Biochemist: What surface does this antibody Fv cover on its target, a DUF1064 domain-containing protein from Oscillatoriales?

The target: MMINKYHAKGQYYDGHYFGSTLEAKVYHLLKKYDDRLLVHPQLTLVNGKKPWRPITWKPDFYSPVFNQYIEVKGALTTEFKFKMQLINYLNPGMIEDIWFVTRNRSYRWQGIYLMNIDEFQRHLKTQEFKVNRRTSTREKSTL

The starting Fv: VH: QITLKESGPTLVKPTQTLTLTCTFSGFSLDTRIMGVSWIRQPPGKALEWLASINRDDNKYYNPSLKSRLTVTKDTSKNQVVLTMTNMDPVDTATYYCARDYKGNPDYWGQGTLVTVSS VL: DIQMTQSPSSLSTSVGDRVTITCRASQDILLFLAWYQQKPGKAPKLLIYDTSFLKSGVASRFSGSGSGTDFTFTISSLQPEDVATYFCQQQFDEPYTFGQGTKLEIK

This is the structural model for those sequences.
Amino acid sequence: MMINKYHAKGQYYDGHYFGSTLEAKVYHLLKKYDDRLLVHPQLTLVNGKKPWRPITWKPDFYSPVFNQYIEVKGALTTEFKFKMQLINYLNPGMIEDIWFVTRNRSYRWQGIYLMNIDEFQRHLKTQEFKVNRRTSTREKSTL
Amino acid sequence: QITLKESGPTLVKPTQTLTLTCTFSGFSLDTRIMGVSWIRQPPGKALEWLASINRDDNKYYNPSLKSRLTVTKDTSKNQVVLTMTNMDPVDTATYYCARDYKGNPDYWGQGTLVTVSS
Amino acid sequence: DIQMTQSPSSLSTSVGDRVTITCRASQDILLFLAWYQQKPGKAPKLLIYDTSFLKSGVASRFSGSGSGTDFTFTISSLQPEDVATYFCQQQFDEPYTFGQGTKLEIK
């Protein structure tokens, strides 16, 4: 029996809701490489201090295999731009730990490279090769 | 802030063994994607990768120099040591250590010039 | 060993000009290509990794593209502080070889 890749839970996969077809496509691509993929992780950018709540960011995915956060954007919202500015100010190296995926054309925004889905797929194959070369065959259990 | 610094002799006689220490701060070898690489640059010439080592003590050597190179680490001291045997005047170069993060040498030490002559 | 050939070997141009440097690998290296800037007496500085990705803190006028065997490094508008030698490096197979460098100067 062939199941639609979104299944009867096209908006839901493994108990997760995806708000766009692009996000769902990226999930399926990543799951081919990483069974431990985290969906909608939350990170604290700035700790809270009474009466102020913490400032948080919720990327779409985190991959332990690649040690990368993944942010899927059809369009760059004002909130996204603010969060990226904040991350860059607080921890510039963290931008390098984020892959950005977009729908149609790959492009750059303020030095950030956003990959379309086809380029992202090719990128994942390359990154898997890199990860496998950095690991002896005896290291399979520690990833 | 991530820093690396090379230390060791600046003058070595032919046939002697060179030992260089890379001392680093701002990171540690705590994941297998984190490592240290050694790269050298003869005066006026291209950079040449020598060796790499990661958290799991996986060691990678330039095949043309493999018989002469040993790389080791002391994780508690944040140090990596390169040993190169049978030095020759053609090995005169600036020697760098660099952090290797996800396969990329992204932060480099200032380098140390090692001159090999009689 | 994989040979990395840069072109041109030297380049003299004006502030504000677009600069293009190419790097050719002797075999397919997929996307395993980095670009470095080196100023006299200084260590190399990583600018671009994995062909297209800008290192944090590097100006957005720098960019990279390509795949397989043909790679391009671009400075969209040359600044006085960009005077340096630029190197590519393949990270596909041992030894991880570097190009011979491109010396960039301002007229």
């Amino acid at each position: 029996m062939m199941i639609n890749k979104y299944h009867a839970k096209g908006q839901y996969y493994d108990g997760h809701y995806f708000g766009s077809t692009l996000e769902a496509k990226v999930y399926h691509l990543l799951k081919k490489y990483d069974d431990r993929l985290l969906v909608h992780p939350q990170l604290t950018l700035v700790n809270g201090k009474k009466p102020w709540r913490p400032i948080t960011w919720k990327p779409d995915f985190y991959s332990p295999v690649f040690n990368q956060y993944i942010e899927v954007k059809g369009a760059l919202t004002t909130e996204f731009k603010f969060k990226m500015q904040l991350i860059n100010y607080l921890n510039p190296g963290m931008i390098e730990d984020i892959w950005f995926v977009t729908r149609n054309r790959s492009y750059r925004w303020q030095g950030i490279y956003l990959m379309n889905i086809d380029e992202f797929q090719r990128h994942l194959k390359t990154q898997e090769f890199k990860v496998n070369r950095r690991t002896s065959t005896r290291e399979k259990s520690t990833l | 802030q991530i820093t690396l610094k090379e230390s060791g002799p600046t003058l070595v006689k032919p046939t002697q063994t060179l030992t260089l220490t890379c001392t680093f701060s701002g990171f540690s070898l705590d994941t297998r994607i984190m490592g240290v690489s050694w790269i050298r640059q003869p005066p006026g010439k291209a950079l040449e990768w020598l060796a790499s080592i990661n958290r799991d003590d996986n060691k990678y050597y330039n095949p043309s120099l493999k018989s002469r190179l040993t790389v080791t680490k002391d994780t508690s001291k944040n140090q990596v040591v390169l040993t190169m045997t049978n030095m020759d005047p053609v090995d005169t170069a600036t020697y760098y250590c660099a952090r290797d993060y996800k396969g990329n040498p992204d932060y480099w030490g200032q380098g140390t010039l090692v001159t090999v002559s009689s | 060993d994989i040979q990395m050939t840069q072109s041109p070997s030297s380049l003299s141009t004006s502030v504000g000009d677009r600069v293009t440097i190419t790097c050719r690998a002797s075999q397919d290296i997929l996307l395993f290509l980095a670009w470095y800037q080196q100023k006299p007496g200084k260590a190399p500085k990583l600018l671009i990794y994995d062909t297209s990705f800008l290192k944090s803190g590097v100006a957005s006028r720098f960019s990279g593209s390509g795949s397989g065997t043909d790679f391009t490094f671009t400075i969209s508008s040359l600044q006085p502080e960009d005077v340096a030698t630029y190197f590519c490096q393949q990270q596909f197979d041992e030894p991880y070889t570097f190009g011979q460098g491109t010396k960039l100067e301002i007229k």

Structural biologist: Mainly the helical stretch from His123 to Thr135, a strand surface bearing Arg108, Tyr113 and Met115, and a polar patch around Asn67, Glu96 and Asp97. Target residues have no prefix, while H: and L: mark the antibody's heavy and light chains, each numbered sequentially. All structures and binding changes here are computed, not measured.

Biochemist: If L:phenylalanine 53 to valine and L:serine 56 to asparagine are the only mutations, does binding stay the same?

Structural biologist: No, predicted binding falls sharply. L:Phe53 rests against Tyr113, Met115 and His123, while L:Ser56 hydrogen-bonds to Pro92 and Glu96. The variant has no reliable pose, but valine may be too small to replace the ring.

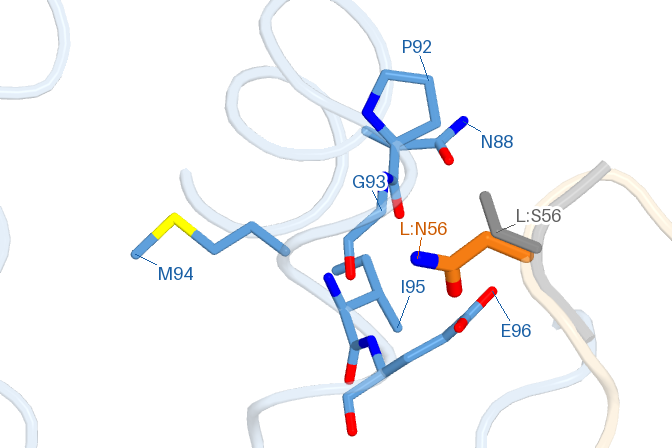
L:serine 56 to asparagine is overlaid on the earlier pose near Pro92 and Glu96, with the old side chain gray, the new orange and the target blue. Each close-up shows one of several predicted models, with close polar atoms joined by dashes; the description keeps to bonds found in a majority of the models.

Biochemist: Is binding better or worse after H:aspartate 56 to threonine and L:lysine 55 to serine?

Structural biologist: Far worse, by prediction. H:Asp56 has no steady partner, whereas L:Lys55 forms a salt bridge with Glu96. The new contacts are uncertain, but serine cannot supply that charge.

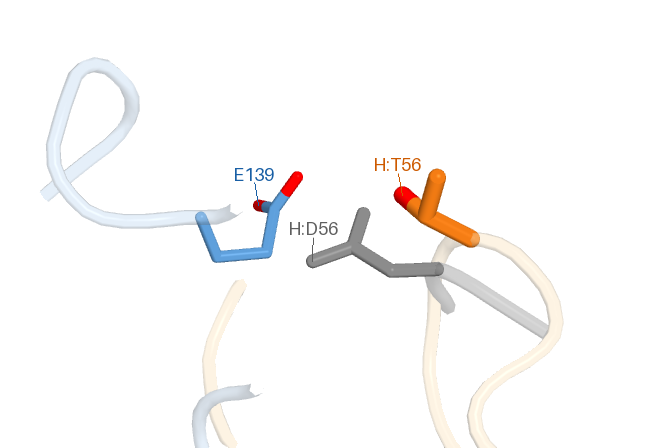
H:aspartate 56 to threonine is overlaid on the earlier pose near Glu139.

Biochemist: My colleague thinks H:aspartate 56 to histidine with H:asparagine 104 to aspartate weakens binding. Do you agree?

Structural biologist: Yes, a large loss is predicted. H:Asp56 has no lasting contact, H:Asn104 only grazes Lys130, and the variant's placement is unclear, so the contacts don't explain it.

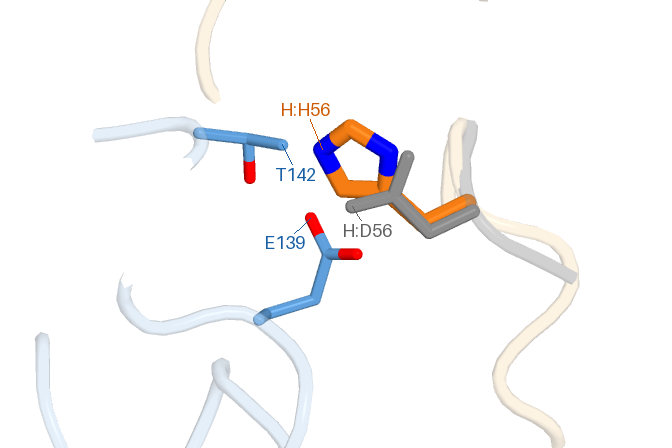
H:aspartate 56 to histidine is overlaid on the earlier pose near Glu139 and Thr142.

Biochemist: Is H:arginine 32 to threonine with L:serine 52 to aspartate an upgrade?

Structural biologist: No, a steep predicted downgrade. H:Arg32 leans on Thr135, and L:Ser52 touches Tyr113 while its backbone hydrogen-bonds to Arg108. Aspartate might clash in charge with nearby Glu119, though no dependable pose shows this.

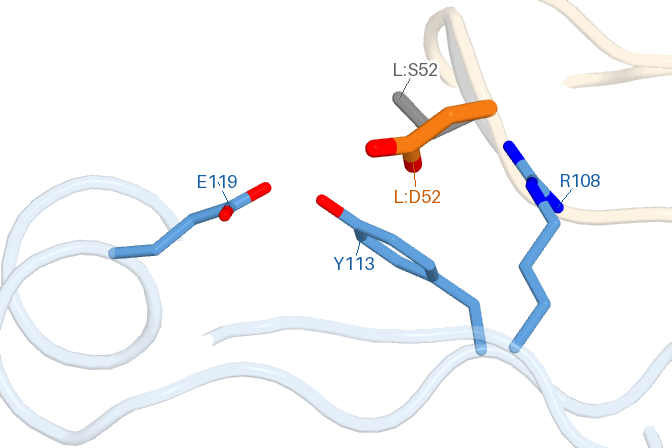
L:serine 52 to aspartate is overlaid on the earlier pose near Arg108, Tyr113 and Glu119.

Biochemist: Does binding hold steady with L:aspartate 50 to asparagine and L:phenylalanine 53 to tyrosine?

Structural biologist: No, it is expected to drop greatly. L:Asp50 hydrogen-bonds to Gln127 and pairs with Lys130. The new arrangement is unresolved; losing that charge or burying a hydroxyl near Met115 could contribute.

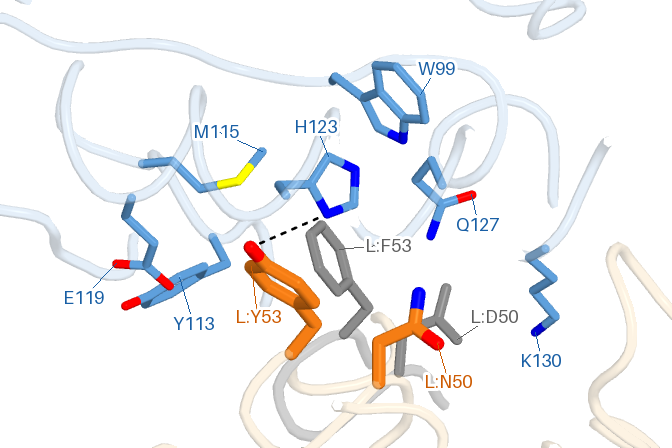
L:phenylalanine 53 to tyrosine and L:aspartate 50 to asparagine appear with Tyr113, Met115, His123, Gln127 and Lys130.

Biochemist: Better or worse with H:aspartate 56 to glutamate and L:phenylalanine 53 to isoleucine?

Structural biologist: Much worse in the model, with no trustworthy pose. Isoleucine is hydrophobic but lacks the flat ring that meets Tyr113 and His123. The H:Asp56 mutation could also matter, despite that residue's lack of steady contacts.

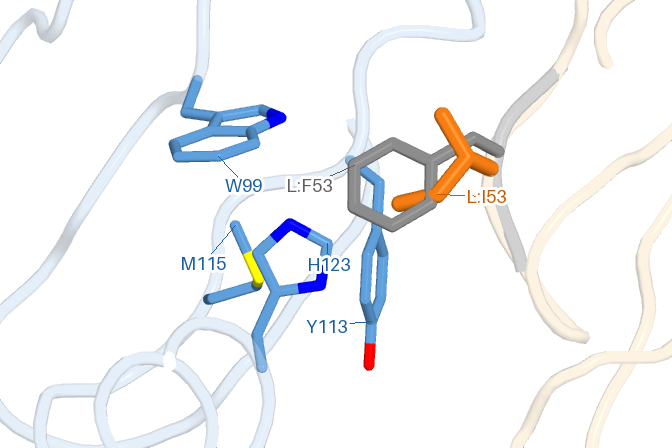
L:phenylalanine 53 to isoleucine is overlaid on the earlier pose near Trp99, Tyr113, Met115 and His123.

Biochemist: Is my colleague right that H:arginine 32 to tryptophan with L:leucine 54 to alanine binds more poorly?

Structural biologist: Yes, predicted binding is weaker. The original residues touch Thr135 and Gly111, respectively. Tryptophan may crowd its site, or alanine fall short, but their placement is uncertain.

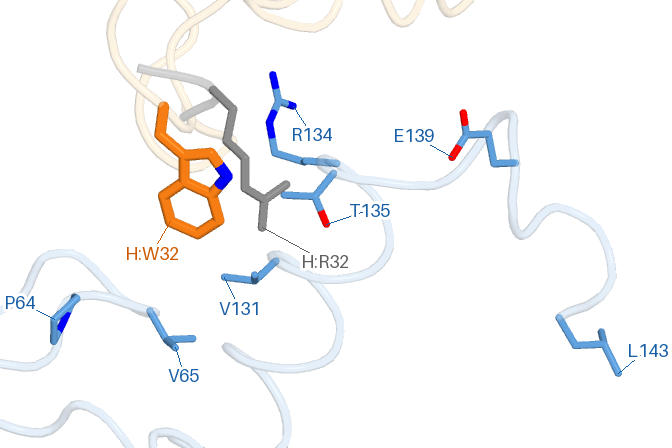
H:arginine 32 to tryptophan appears with Pro64, Val131, Arg134 and Thr135.

Biochemist: Does H:lysine 102 to aspartate with L:lysine 55 to tyrosine count as an upgrade?

Structural biologist: No, a major computed downgrade. H:Lys102 hydrogen-bonds to Asn67 and Gln68 and pairs with Asp97, while L:Lys55 pairs with Glu96. No clear pose emerges, but removing both positive charges and adding a negative one probably suits this acidic patch poorly.

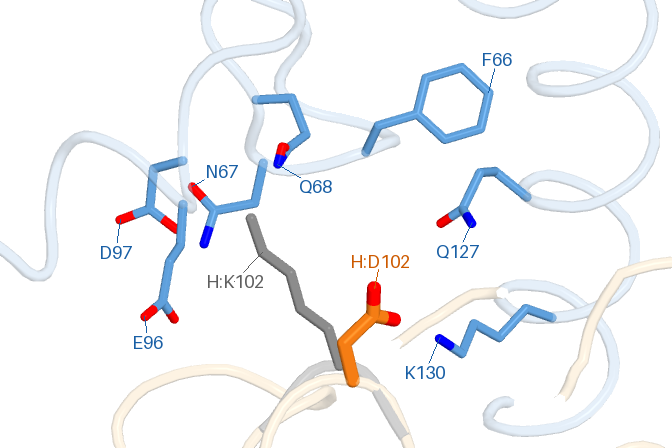
H:lysine 102 to aspartate is overlaid on the earlier pose near Asn67, Gln68, Glu96 and Asp97.

Biochemist: With only H:aspartate 100 to tyrosine and L:phenylalanine 92 to proline, is binding unchanged?

Structural biologist: No, modelled binding decreases greatly, and the pose is doubtful. Tyrosine cannot keep H:Asp100's salt bridge to Arg134. Proline may also disturb the loop where L:Phe92 meets Phe129 and makes a backbone hydrogen bond to Arg133.

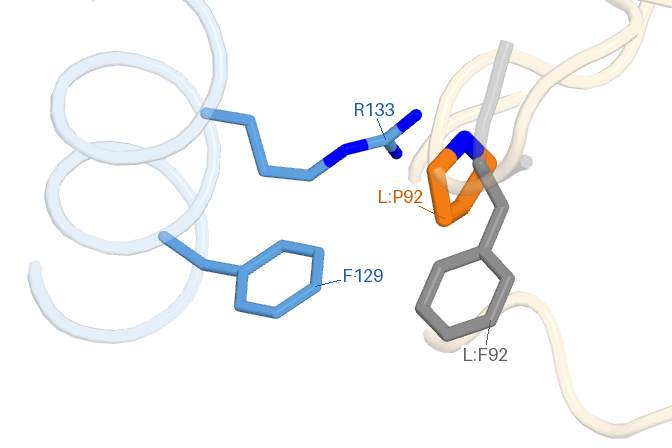
L:phenylalanine 92 to proline is overlaid on the earlier pose near Phe129 and Arg133.

Biochemist: Would the Fv bind better or worse after H:glycine 103 to methionine and L:leucine 54 to proline?

Structural biologist: Far worse, the prediction says. H:Gly103's backbone hydrogen-bonds to Arg134, and L:Leu54 touches Gly111. Either mutation could distort its loop, though there is no convincing pose to judge from.

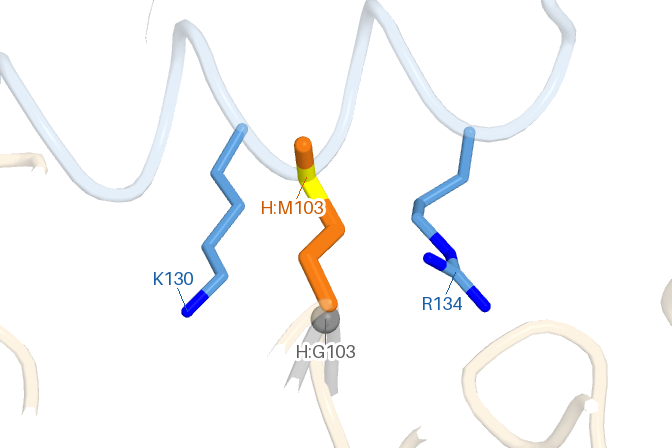
H:glycine 103 to methionine appears with Lys130 and Arg134.

Biochemist: My colleague expects poorer binding from H:arginine 32 to lysine with L:serine 52 to tyrosine. Your opinion?

Structural biologist: It is predicted to bind more strongly, becoming the best design so far. L:Tyr52 keeps the backbone hydrogen bond to Arg108 and may offer Tyr113 more surface. H:Lys32 loses the Thr135 contact, H:Ile33 leaves Asn67, and H:Tyr60 loses its hydrogen bond to Arg134. The ring is a plausible cause, but neither mutation is isolated.

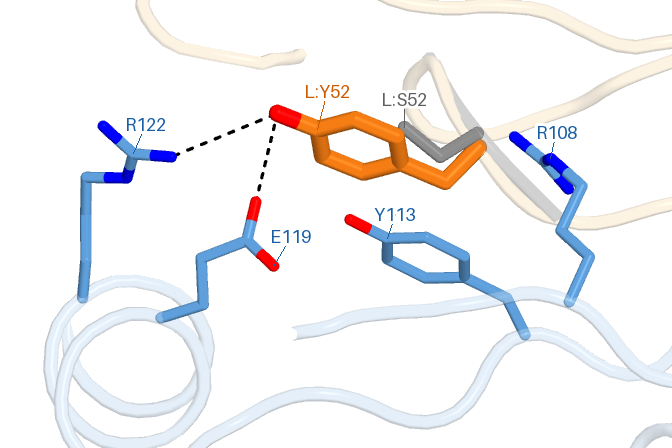
L:serine 52 to tyrosine appears with Arg108, Tyr113 and Glu119.

Biochemist: On that design, is L:tyrosine 52 to phenylalanine with L:lysine 55 to arginine an upgrade?

Structural biologist: No, a predicted sideways move, so it is not kept. L:Phe52 adds contact with Glu119, while L:Arg55 only brushes Glu96, losing the salt bridge. The effects may cancel.

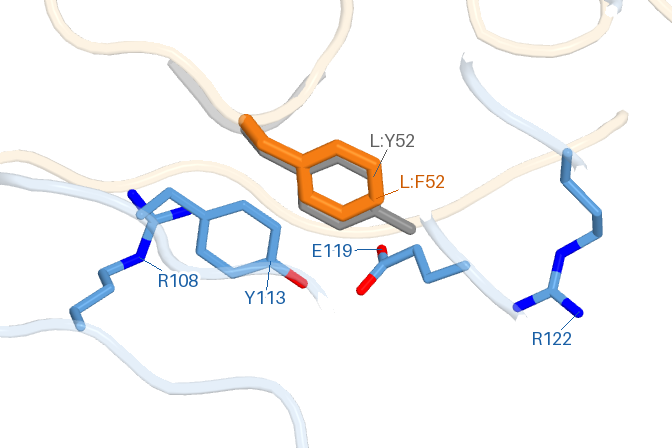
L:tyrosine 52 to phenylalanine appears with Arg108, Tyr113 and Glu119.

Biochemist: If L:tyrosine 52 to phenylalanine comes instead with L:phenylalanine 92 to leucine, does binding remain the same?

Structural biologist: No, predicted binding increases, and both carry forward. L:Phe52 again reaches Glu119, and L:Leu92 preserves the Phe129 and Arg133 contacts. Elsewhere, L:Leu31 settles against His123 and Thr126, and L:Tyr96 against Arg133, so broader packing may explain the gain.

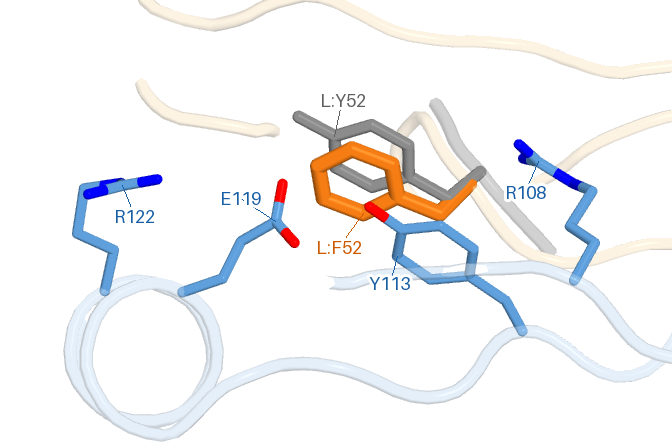
L:tyrosine 52 to phenylalanine is shown beside Arg108, Tyr113, Glu119 and Arg122.

Biochemist: Better or worse after H:glycine 103 to aspartate and L:aspartate 50 to asparagine?

Structural biologist: Neither; expected binding is similar, so the best design so far stands. H:Asp103 touches Lys130 and forms a salt bridge with Arg134, which glycine only skims. That may offset L:Asn50 losing Gln127 and reducing the Lys130 salt bridge to a hydrogen bond.

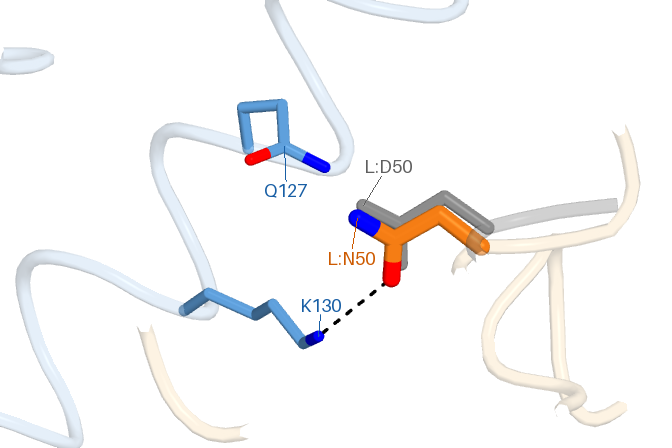
L:aspartate 50 to asparagine appears with Gln127 and Lys130.

Biochemist: My colleague suspects H:tyrosine 60 to phenylalanine with L:phenylalanine 32 to alanine weakens binding. Is that so?

Structural biologist: No, predicted binding is far stronger, and both are kept. H:Phe60 turns a glancing contact with Arg133 into packing, while L:Ala32 largely gives up the ring's contacts with Thr126, Phe129 and Lys130. H:Ile33 now meets Phe66, and H:Tyr101 and H:Asn104 gain hydrogen bonds to Asn67 and Lys130, respectively, though some backbone hydrogen bonds disappear. Removing bulk may let the Fv reseat, but the credit cannot be divided between the mutations.

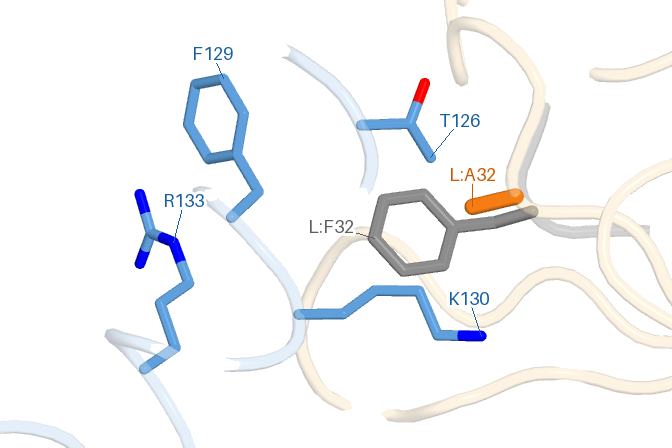
L:phenylalanine 32 to alanine appears with Thr126, Phe129, Lys130 and Arg133.

Biochemist: Which variant ranks highest overall?

Structural biologist: That one, predicted to bind far better than the start: VH: QITLKESGPTLVKPTQTLTLTCTFSGFSLDTKIMGVSWIRQPPGKALEWLASINRDDNKFYNPSLKSRLTVTKDTSKNQVVLTMTNMDPVDTATYYCARDYKGNPDYWGQGTLVTVSS VL: DIQMTQSPSSLSTSVGDRVTITCRASQDILLALAWYQQKPGKAPKLLIYDTFFLKSGVASRFSGSGSGTDFTFTISSLQPEDVATYFCQQQLDEPYTFGQGTKLEIK

It carries H:Lys32, H:Phe60, L:Ala32, L:Phe52 and L:Leu92.

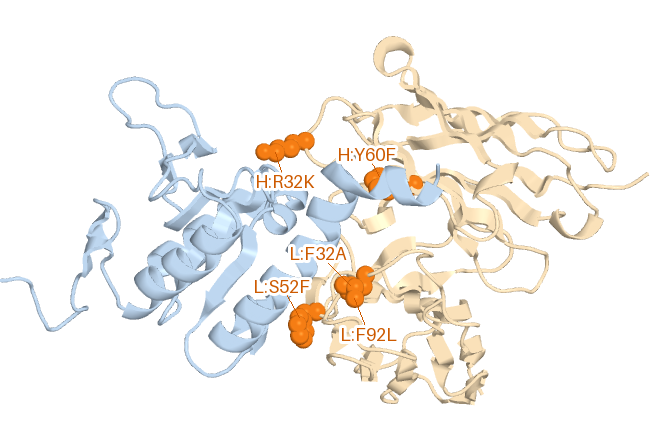
The final complex shows the target in pale blue and the binder in pale orange, with side chains that differ from the start as orange spheres.

Biochemist: What does this target want from a binder?

Structural biologist: The predictions favor matched charges: H:Lys102 and L:Lys55 against Asp97 and Glu96, and H:Asp100 and L:Asp50 against Arg134 and Lys130. They favor aromatic rings beside Tyr113, as in L:Phe52 and L:Phe53, and hydrophobic packing along the helix from L:Leu30, L:Leu31, L:Leu92 and H:Phe60, alongside a small L:Ala32.

They argue against replacing L:Phe53 or H:Asp56, putting proline in the light-chain contact loops, and removing salt bridges without compensation. Because the mutations come in pairs, each preference at a single position remains an inference.